# Reading a Nanobody Interface on a Clan AA Aspartic Protease

The binder covers a compact patch near the end of the target chain, built from strand, a short helical turn and loop. Most of what it offers is greasy side chain and exposed backbone, with charged residues around them. The target is a Clan AA aspartic protease from the TACK group, and the sequence shown may be one domain of it.

Target sequence: MLKLKIRVCKESRCAEVLGIANSGFIGEEPEILLPQNIVRFVLGEEFSTILVERVLADGSKILMPKSVEVLDVYAVAEDRVVGPVQSHAYVSSGGLTLLNDKLLSGLRISIIDPGEGLWCFRDELGLKVRKGY

The binder is a nanobody, a single antibody domain that makes contact mainly through three loops, CDR1, CDR2 and CDR3. Residues are numbered sequentially along each chain shown, not by an antibody scheme.

Starting binder sequence: EVQLVESGGGLVQPGGSLRLSCTASGMISGLQFMGWYRQAPGNQRELAATILNEGLIRYADSVKGRFTISRDKNTVYLQMNSLKPEDTAVYYCHLLVVTRRGEQLHYWGQGTQVTVSS

The predicted pose of the binder on its target:
């Protein structure tokens, strides 16, 4: 499992969380699944959402709240911070943070070995390997 | 000790092709990036292409569509097509090994000259 330190911000309100990078979460634009308490802190207690239909792996369909506003998302490493990438948030009833494929691409993240938690930024491929959390 | 032996460089006309090969002697367990960096006179060494084991590949923007990297066990190949005078450089084989203890070990070949001249 690859977990990355992620900073999510709206204006001056920021939170840092560990996000799962290899969940199979895909979309047409940058998207992040966040716990409700994190979204409330960053976007405010009464943030606006729309319901979006998502198809699960077993073919079943669910409705998920998706933020109307975008968040600024950053990848935070020991020696650098990459971002922002503007992303909508899906609100999780659980405690997980998931990064979709377009968000990972925007953050210039390369997954090297997801089982060992190895990754790098795109400009580091072949030169530096980082370990996730 | 790991050693890298390059071959396949030479003189070619613009639009021509060359195929570089590099064989790593020695066995090191772990993740391995093998690839090619190039250095023209007066410039810094820059990536041309790299491949993780036999999967993840990266090319420099300046060579995309013209160069193809491939790997067979301990040998990496760089097929260079549609060569331009700007590709003139010493090409160095490079190996990055990530050991099970997390060490990142870099190895470099001696380099092979590629000259593209009309």
């Amino acid at each position: 499992m690859l977990k990355l330190k992620i900073r999510v911000c709206k204006e001056s309100r920021c939170a840092e969380v560990l996000g799962i990078a290899n969940s199979g979460f895909i979309g047409e634009e940058p998207e992040i699944l966040l716990p409700q308490n994190i979204v409330r802190f960053v976007l405010g207690e009464e943030f606006s959402t729309i319901l979006v239909e998502r198809v699960l792996a077993d073919g079943s369909k669910i409705l998920m709240p998706k933020s109307v506003e975008v968040l600024d998302v950053y990848a935070v490493a020991e020696d650098r911070v990459v971002g922002p990438v503007q992303s909508h948030a899906y609100v999780s009833s659980g405690g997980l943070t998931l990064l979709n494929d377009k968000l990972l691409s925007g953050l210039r993240i390369s997954i090297i070995d997801p089982g060992e938690g190895l990754w790098c930024f795109r400009d580091e491929l072949g030169l530096k390997v980082r370990k996730g959390y | 000790e790991v050693q890298l032996v390059e071959s396949g460089g030479g003189l070619v006309q613009p639009g021509g092709s060359l195929r570089l090969s590099c064989t790593a002697s020695g066995m090191i367990s772990g993740l391995q990036f093998m690839g090619w960096y190039r250095q023209a006179p007066g410039n810094q060494r820059e990536l041309a292409a790299t491949i993780l084991n036999e999967g993840l590949i990266r090319y420099a923007d300046s060579v995309k569509g013209r160069f193809t990297i491939s790997r067979d066990k301990n040998t990496v190949y760089l097929q260079m097509n549609s060569l331009k005078p700007e590709d003139t450089a010493v090409y160095y084989c490079h190996l990055l090994v990530v050991t099970r203890r997390g060490e990142q070990l870099h190895y470099w070949g001696q380099g092979t000259q590629v000259t593209v001249s009309s």

On the target, the strand residues are Ser110 to Asp113 and Leu118, the helical ones are Arg122 to Glu124, and the loops supply Glu116, Leu125 to Val129 and Lys131. In the starting model, the binder's CDR1 places Leu31 against target Leu118 and Phe33 against target Ile112, Leu125 and Gly126. From CDR2, Leu56 meets target Leu125, while the side chain of Arg58 hydrogen-bonds to the backbone of target Asp123. CDR3 covers the last loop: Leu96 lies on Gly126 and Leu127, Val98 and Gln104 on Val129, and His106 on Leu127. Framework residue Tyr37 also reaches Leu127.

All the structures and all the verdicts on binding here are computed, not measured, so experiments could tell a different story.

## CDR1 and CDR2 around Leu125

The first variant carries two substitutions, F33V in CDR1 and T50S in CDR2. In the starting design, Phe33 lies against target Ile112, Leu125 and Gly126, while Thr50 makes only light contact with Leu125 and Gly126.

This variant ranks worse, so the starting design remains the working design. The model does not settle on a reliable placement for either new side chain, so there are no new contacts to read. Valine is much smaller than phenylalanine and may fill less of the greasy surface, but the two substitutions came together and neither can be blamed alone.

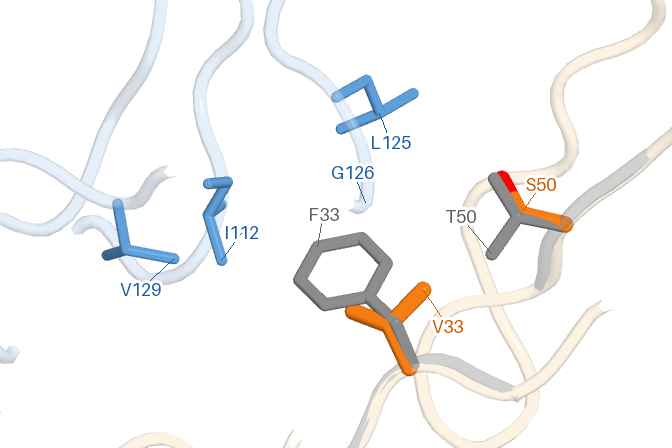
F33V and T50S, with the variant laid onto the earlier design's pose: old side chains in gray, new ones in orange, and target residues Ile112, Leu125, Gly126 and Val129 in blue. These views use one predicted model apiece and draw its polar contacts as dashes; the discussion ignores those that don't recur across predictions.

The next variant also changes two positions, F33Q and R58K. Phe33 has the contacts just described. Arg58 lies against target Asp123 and Leu125, and its side chain hydrogen-bonds to the backbone of Asp123.

Predicted binding is reduced, and the working design stays as it was. Again the placement of the new side chains is uncertain. Glutamine puts a polar group where an aromatic ring had faced hydrophobic residues, which may be part of the cost. Lysine keeps arginine's positive charge, yet the pairing leaves its own effect unknown.

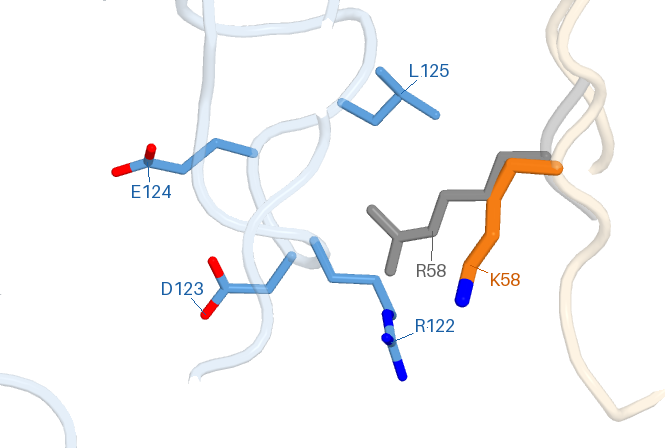
R58K, with the variant laid onto the earlier design's pose, near target residues Arg122, Asp123, Glu124 and Leu125.

## CDR3 at Val129

Here a single substitution, Q104N, shortens a CDR3 side chain by one carbon and keeps its amide. Gln104 rests on target Val129 and hydrogen-bonds through its side chain to that residue's backbone.

The variant shows a predicted gain and becomes the working design. Asn104 keeps both the contact and the hydrogen bond. Elsewhere, the side chains of Tyr37 and Arg58 gain hydrogen bonds to the backbones of target Gly126 and Leu125, and the backbone of Arg100 gains one to Lys131. Phe33 loses its contact with Ile112. The shorter amide probably does the same polar job in less space.

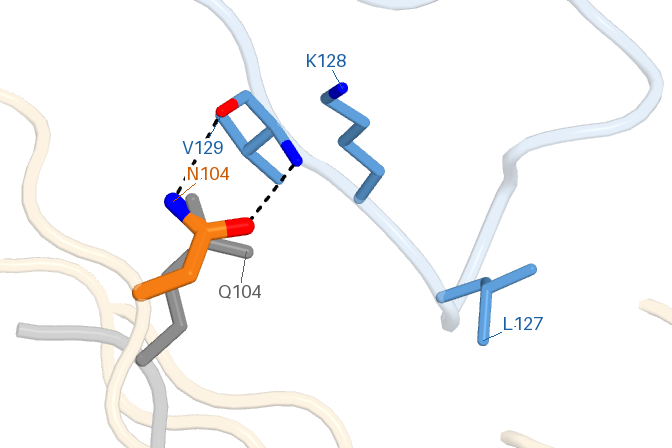
Q104N beside target residues Leu127, Lys128 and Val129.

## CDR1 beside Leu118

L31V trims a hydrophobic residue in CDR1. In the working design, Leu31 only grazes target Ile112 and Leu118.

The modelled interface improves, and L31V is carried forward. Val31 now sits firmly against Leu118. Around it, Phe33 regains Ile112, Leu96 gains contact with Gly126, and Val98 reaches Leu118. A smaller side chain that is still hydrophobic may simply fit this spot better.

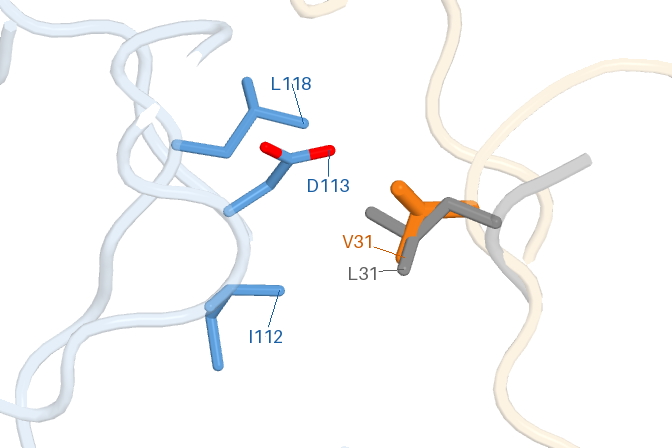
L31V near target residues Ile112, Asp113 and Leu118.

## CDR3 over Gly126 and Leu127

L96V makes the same kind of exchange in CDR3. Leu96 lies against target Gly126 and Leu127, in the middle of the loop that CDR3 covers.

This time there is a large predicted loss, and the working design keeps Leu96. Val96 has only faint contact with Gly126, Leu127 and Val129. Gln32 gains a contact with Val129 and Leu52 one with Ile112, while Val31 loses Leu118. The likely reason is reach: valine is shorter than leucine and seems to leave this surface poorly covered.

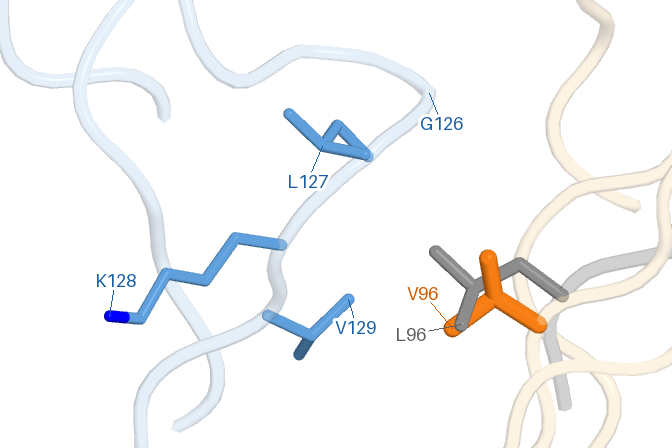
L96V near target residues Gly126, Leu127, Lys128 and Val129.

## CDR1 at Ile112, with CDR3 near Lys131

The next variant joins F33I in CDR1 to R101S in CDR3. In the working design, Phe33 touches target Ile112, Leu125, Gly126 and Val129. Arg101 makes slight contact with target Lys131.

Predicted binding is improved, and both substitutions enter the working design. Ile33 keeps only Ile112 among its former contacts, and Ser101 still brushes Lys131. Neighbors take up new positions: Val31 meets Asp113, Thr50 meets Leu125, and Leu52 meets Ile112, while Leu96 gives up Leu127. Replacing arginine removes a positive charge close to a positively charged lysine, which may help, but the gain cannot be assigned to either substitution.

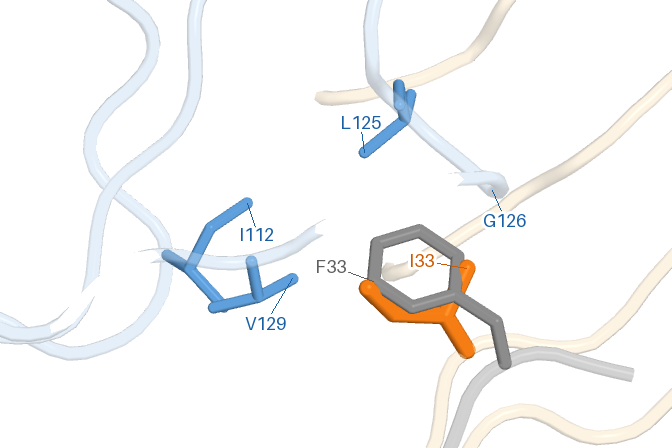
F33I near target residues Ile112, Leu125, Gly126 and Val129.

M34L exchanges one hydrophobic CDR1 residue for another. Met34 has no steady contact with the target.

Predicted binding is essentially unchanged, and the working design keeps Met34. Leu34 makes no steady contact either, which fits a position that does not face the target.

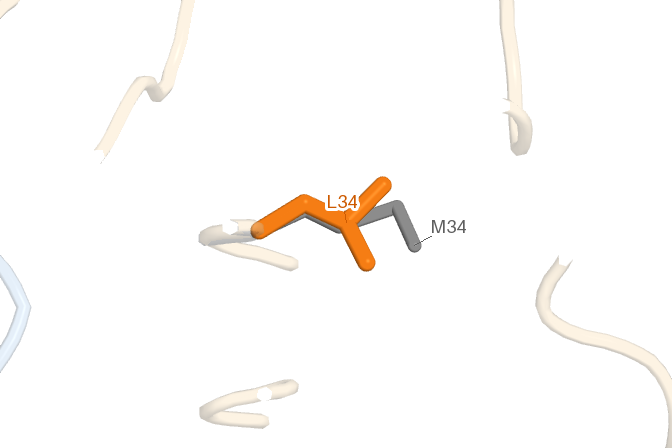
M34L in CDR1, with no target residue close enough to be drawn.

Q32L is a bolder exchange, from a polar side chain to a hydrophobic one. Like Met34, Gln32 has no steady contact with the target in the working design.

The variant ranks about level with the working design, which goes on without it. Leu32 finds no steady partner on the target, so its added greasiness seems to have nothing there to act on.

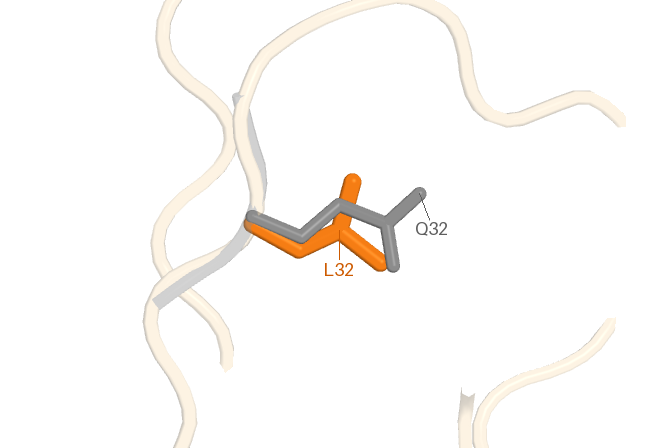
Q32L in CDR1, with no target residue close enough to be drawn.

## CDR2 over Leu125

L56T replaces a hydrophobic CDR2 side chain with a smaller one bearing a hydroxyl group. Leu56 rests on target Leu125.

The predicted loss is large, and Leu56 stays. Thr56 has no steady contact with the target, and the change is felt beyond it: Val31 loses Asp113, Thr50 loses Leu125, and Leu96 loses Gly126. Threonine is probably too small and too polar to replace leucine against another leucine.

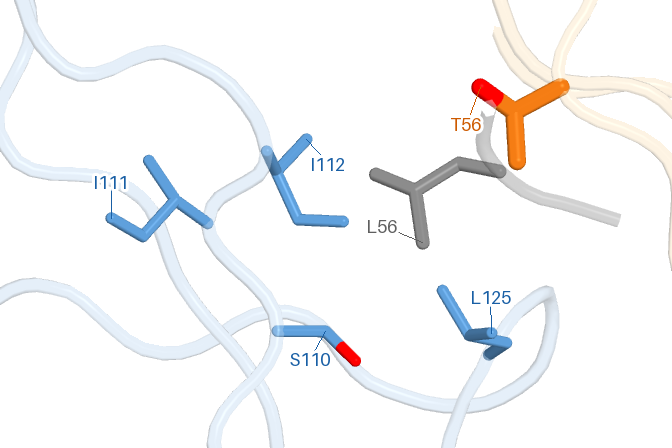
L56T near target residues Ser110, Ile111, Ile112 and Leu125.

The same position is then enlarged: L56W comes together with S101M in CDR3. Leu56 still has its contact with Leu125, and Ser101 lightly touches Lys131.

The variant ranks worse, and neither substitution is kept. Yet Trp56 gains contacts, touching target Ile112 as well as Leu125 and hydrogen-bonding through its side chain to the backbone of Ile111. Met101 has no steady contact. Val31 trades Asp113 for Glu116, Tyr37 gains a contact with Gly126, and Thr50 loses both Leu125 and Gly126. The bulky tryptophan may displace its neighbors, although S101M could also contribute.

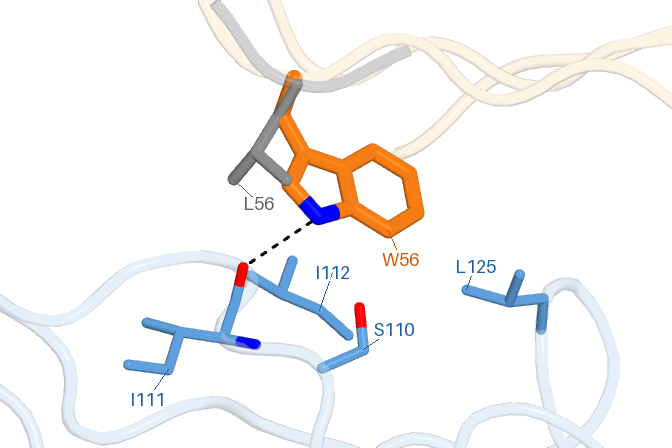
L56W, with the old binder laid onto the new pose, near target residues Ser110, Ile111, Ile112 and Leu125.

## CDR3 at Val129, revisited

N104Y puts a large aromatic side chain where Asn104 lies against target Val129 and hydrogen-bonds to its backbone.

The modelled interface deteriorates sharply, and Asn104 stays. No dependable placement emerges for Tyr104. Since tyrosine can still form hydrogen bonds, its bulk is the likelier problem.

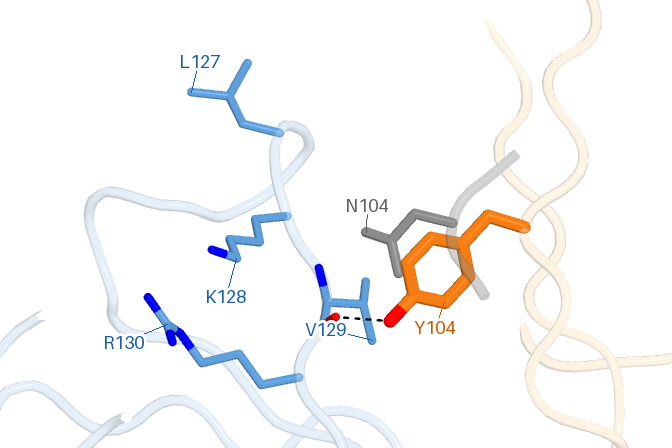
N104Y near target residues Leu127, Lys128, Val129 and Arg130.

Another variant pairs L52V in CDR2 with N104F in CDR3. Leu52 touches target Ile112, and Asn104 has the Val129 contact and hydrogen bond described above.

It ranks far worse, and the working design is unchanged. Neither new side chain has a trustworthy position. Phenylalanine has no polar side-chain group with which to replace the hydrogen bond, a plausible part of the loss, but L52V may share in it.

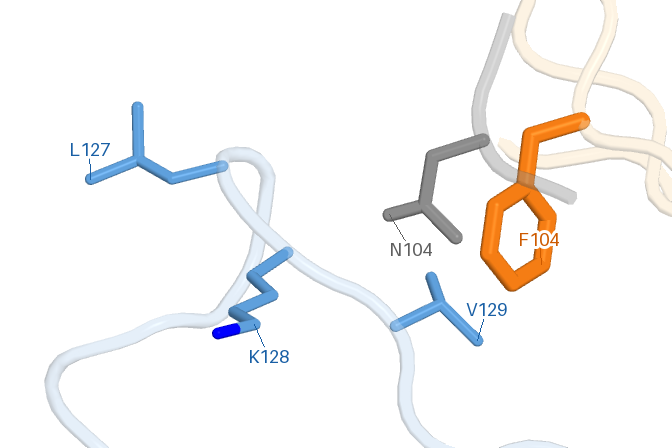
N104F near target residues Leu127, Lys128 and Val129.

A further pair is L96A and N104R, both in CDR3. Leu96 lies on target Gly126, and Asn104 holds Val129 as before.

Again the predicted loss is large, and both original residues remain. The model gives no clear placement for Ala96 or Arg104. Alanine offers far less hydrophobic surface than leucine, while arginine is long and charged; the result does not separate the two effects.

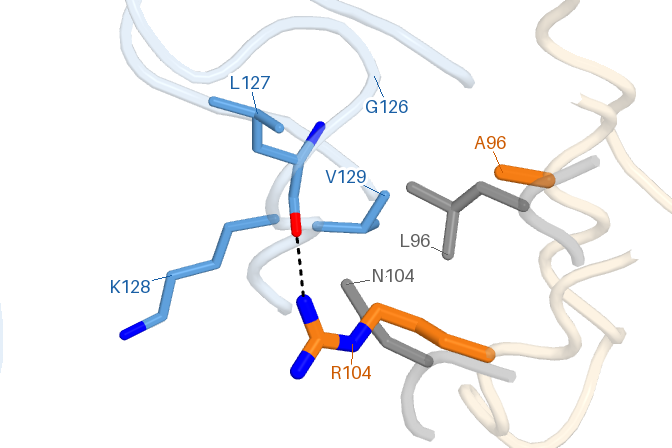
L96A and N104R near target residues Gly126, Leu127, Lys128 and Val129.

## CDR2 at Ile112

L52I keeps the same atoms but moves the branch in the side chain closer to the backbone. Leu52 rests on target Ile112.

The variant ranks far worse, and Leu52 stays. Ile52 keeps Ile112 and even adds Leu125, while Leu96 loses Gly126. These contacts do not account for so large a drop; side-chain shape may matter here, but that is a tentative reading.

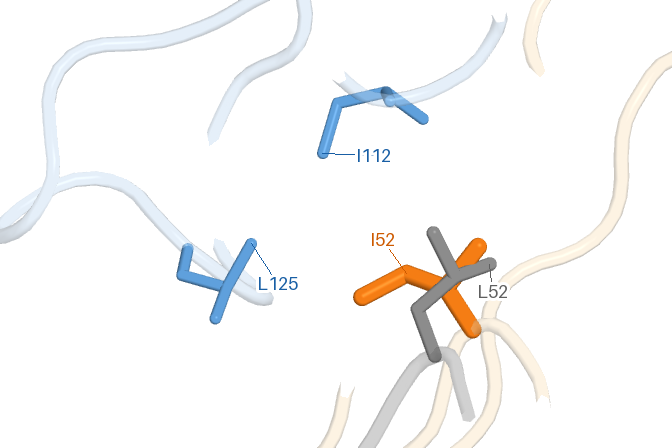
L52I near target residues Ile112 and Leu125.

## The CDR3 loop beside Lys131

G102P changes a glycine in CDR3 that lightly touches target Leu118, Val129 and Lys131.

There is a large predicted loss, and Gly102 is retained. Pro102 settles against Lys131, but Tyr37 loses Leu127 and Asn104 loses its contact with Val129. Proline is far more rigid than glycine, so it may prevent the loop from taking the shape its neighbors need.

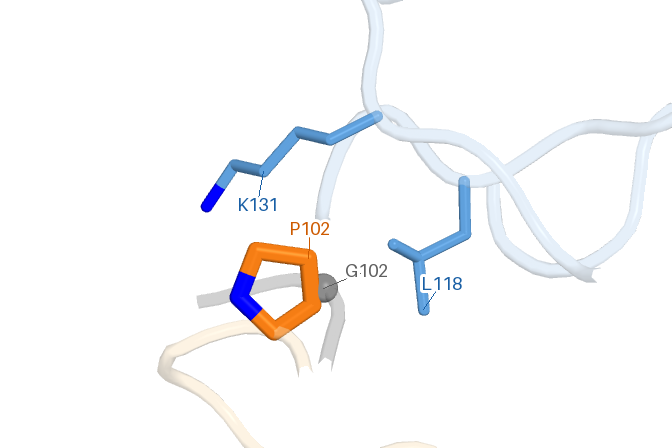
G102P near target residues Leu118 and Lys131.

## The final design

The best design overall is the working design as it now stands, the start plus Q104N, L31V, F33I and R101S. It ranks far better than the start, and the model has moderate confidence in its interface.

Final binder sequence: EVQLVESGGGLVQPGGSLRLSCTASGMISGVQIMGWYRQAPGNQRELAATILNEGLIRYADSVKGRFTISRDKNTVYLQMNSLKPEDTAVYYCHLLVVTRSGENLHYWGQGTQVTVSS

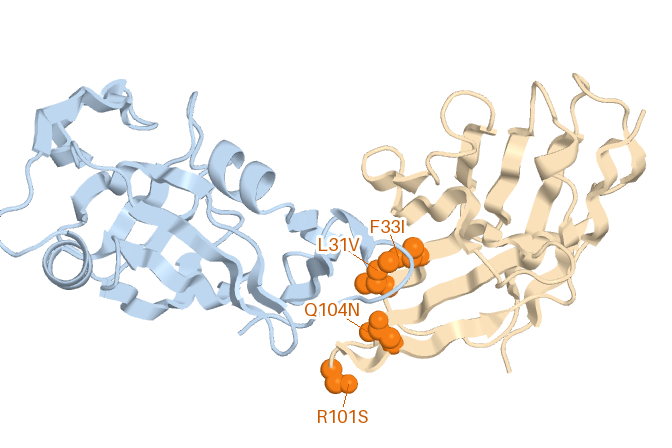
The whole final complex, with the target in pale blue, the binder in pale orange, and the side chains that differ from the start as orange spheres.

## What this target wants from a binder

The predictions favor a hydrophobic center with a few well-placed polar contacts around it. In CDR2, leucine is favored at 56, against target Leu125: threonine ranks far worse, and tryptophan also ranks worse, though alongside S101M. Leucine is favored at 52, against Ile112, where even isoleucine brings a large loss. In CDR3, leucine is favored at 96, over Gly126; valine alone is costly there, and alanine fares badly in a pair.

CDR1 favors compact hydrophobic residues, with valine at 31. Isoleucine at 33 belongs to an improved pair, whereas valine and glutamine there belong to pairs that rank worse, so that preference is less certain. Positions 32 and 34 have little predicted influence in the changes tried.

At 104, a short amide is favored, able to hydrogen-bond to the backbone of Val129. Asparagine outranks glutamine, and tyrosine is strongly disfavored; phenylalanine and arginine also do badly, each in a pair. Arg58 is worth keeping for its modelled hydrogen bonds to the backbones of Asp123 and Leu125, although lysine was never tested alone. Near Lys131, serine at 101 is acceptable within an improved pair, and glycine at 102 is clearly preferred to proline.

What the predictions warn against is shortening Leu96, putting bulk at 104, or stiffening the loop at 102.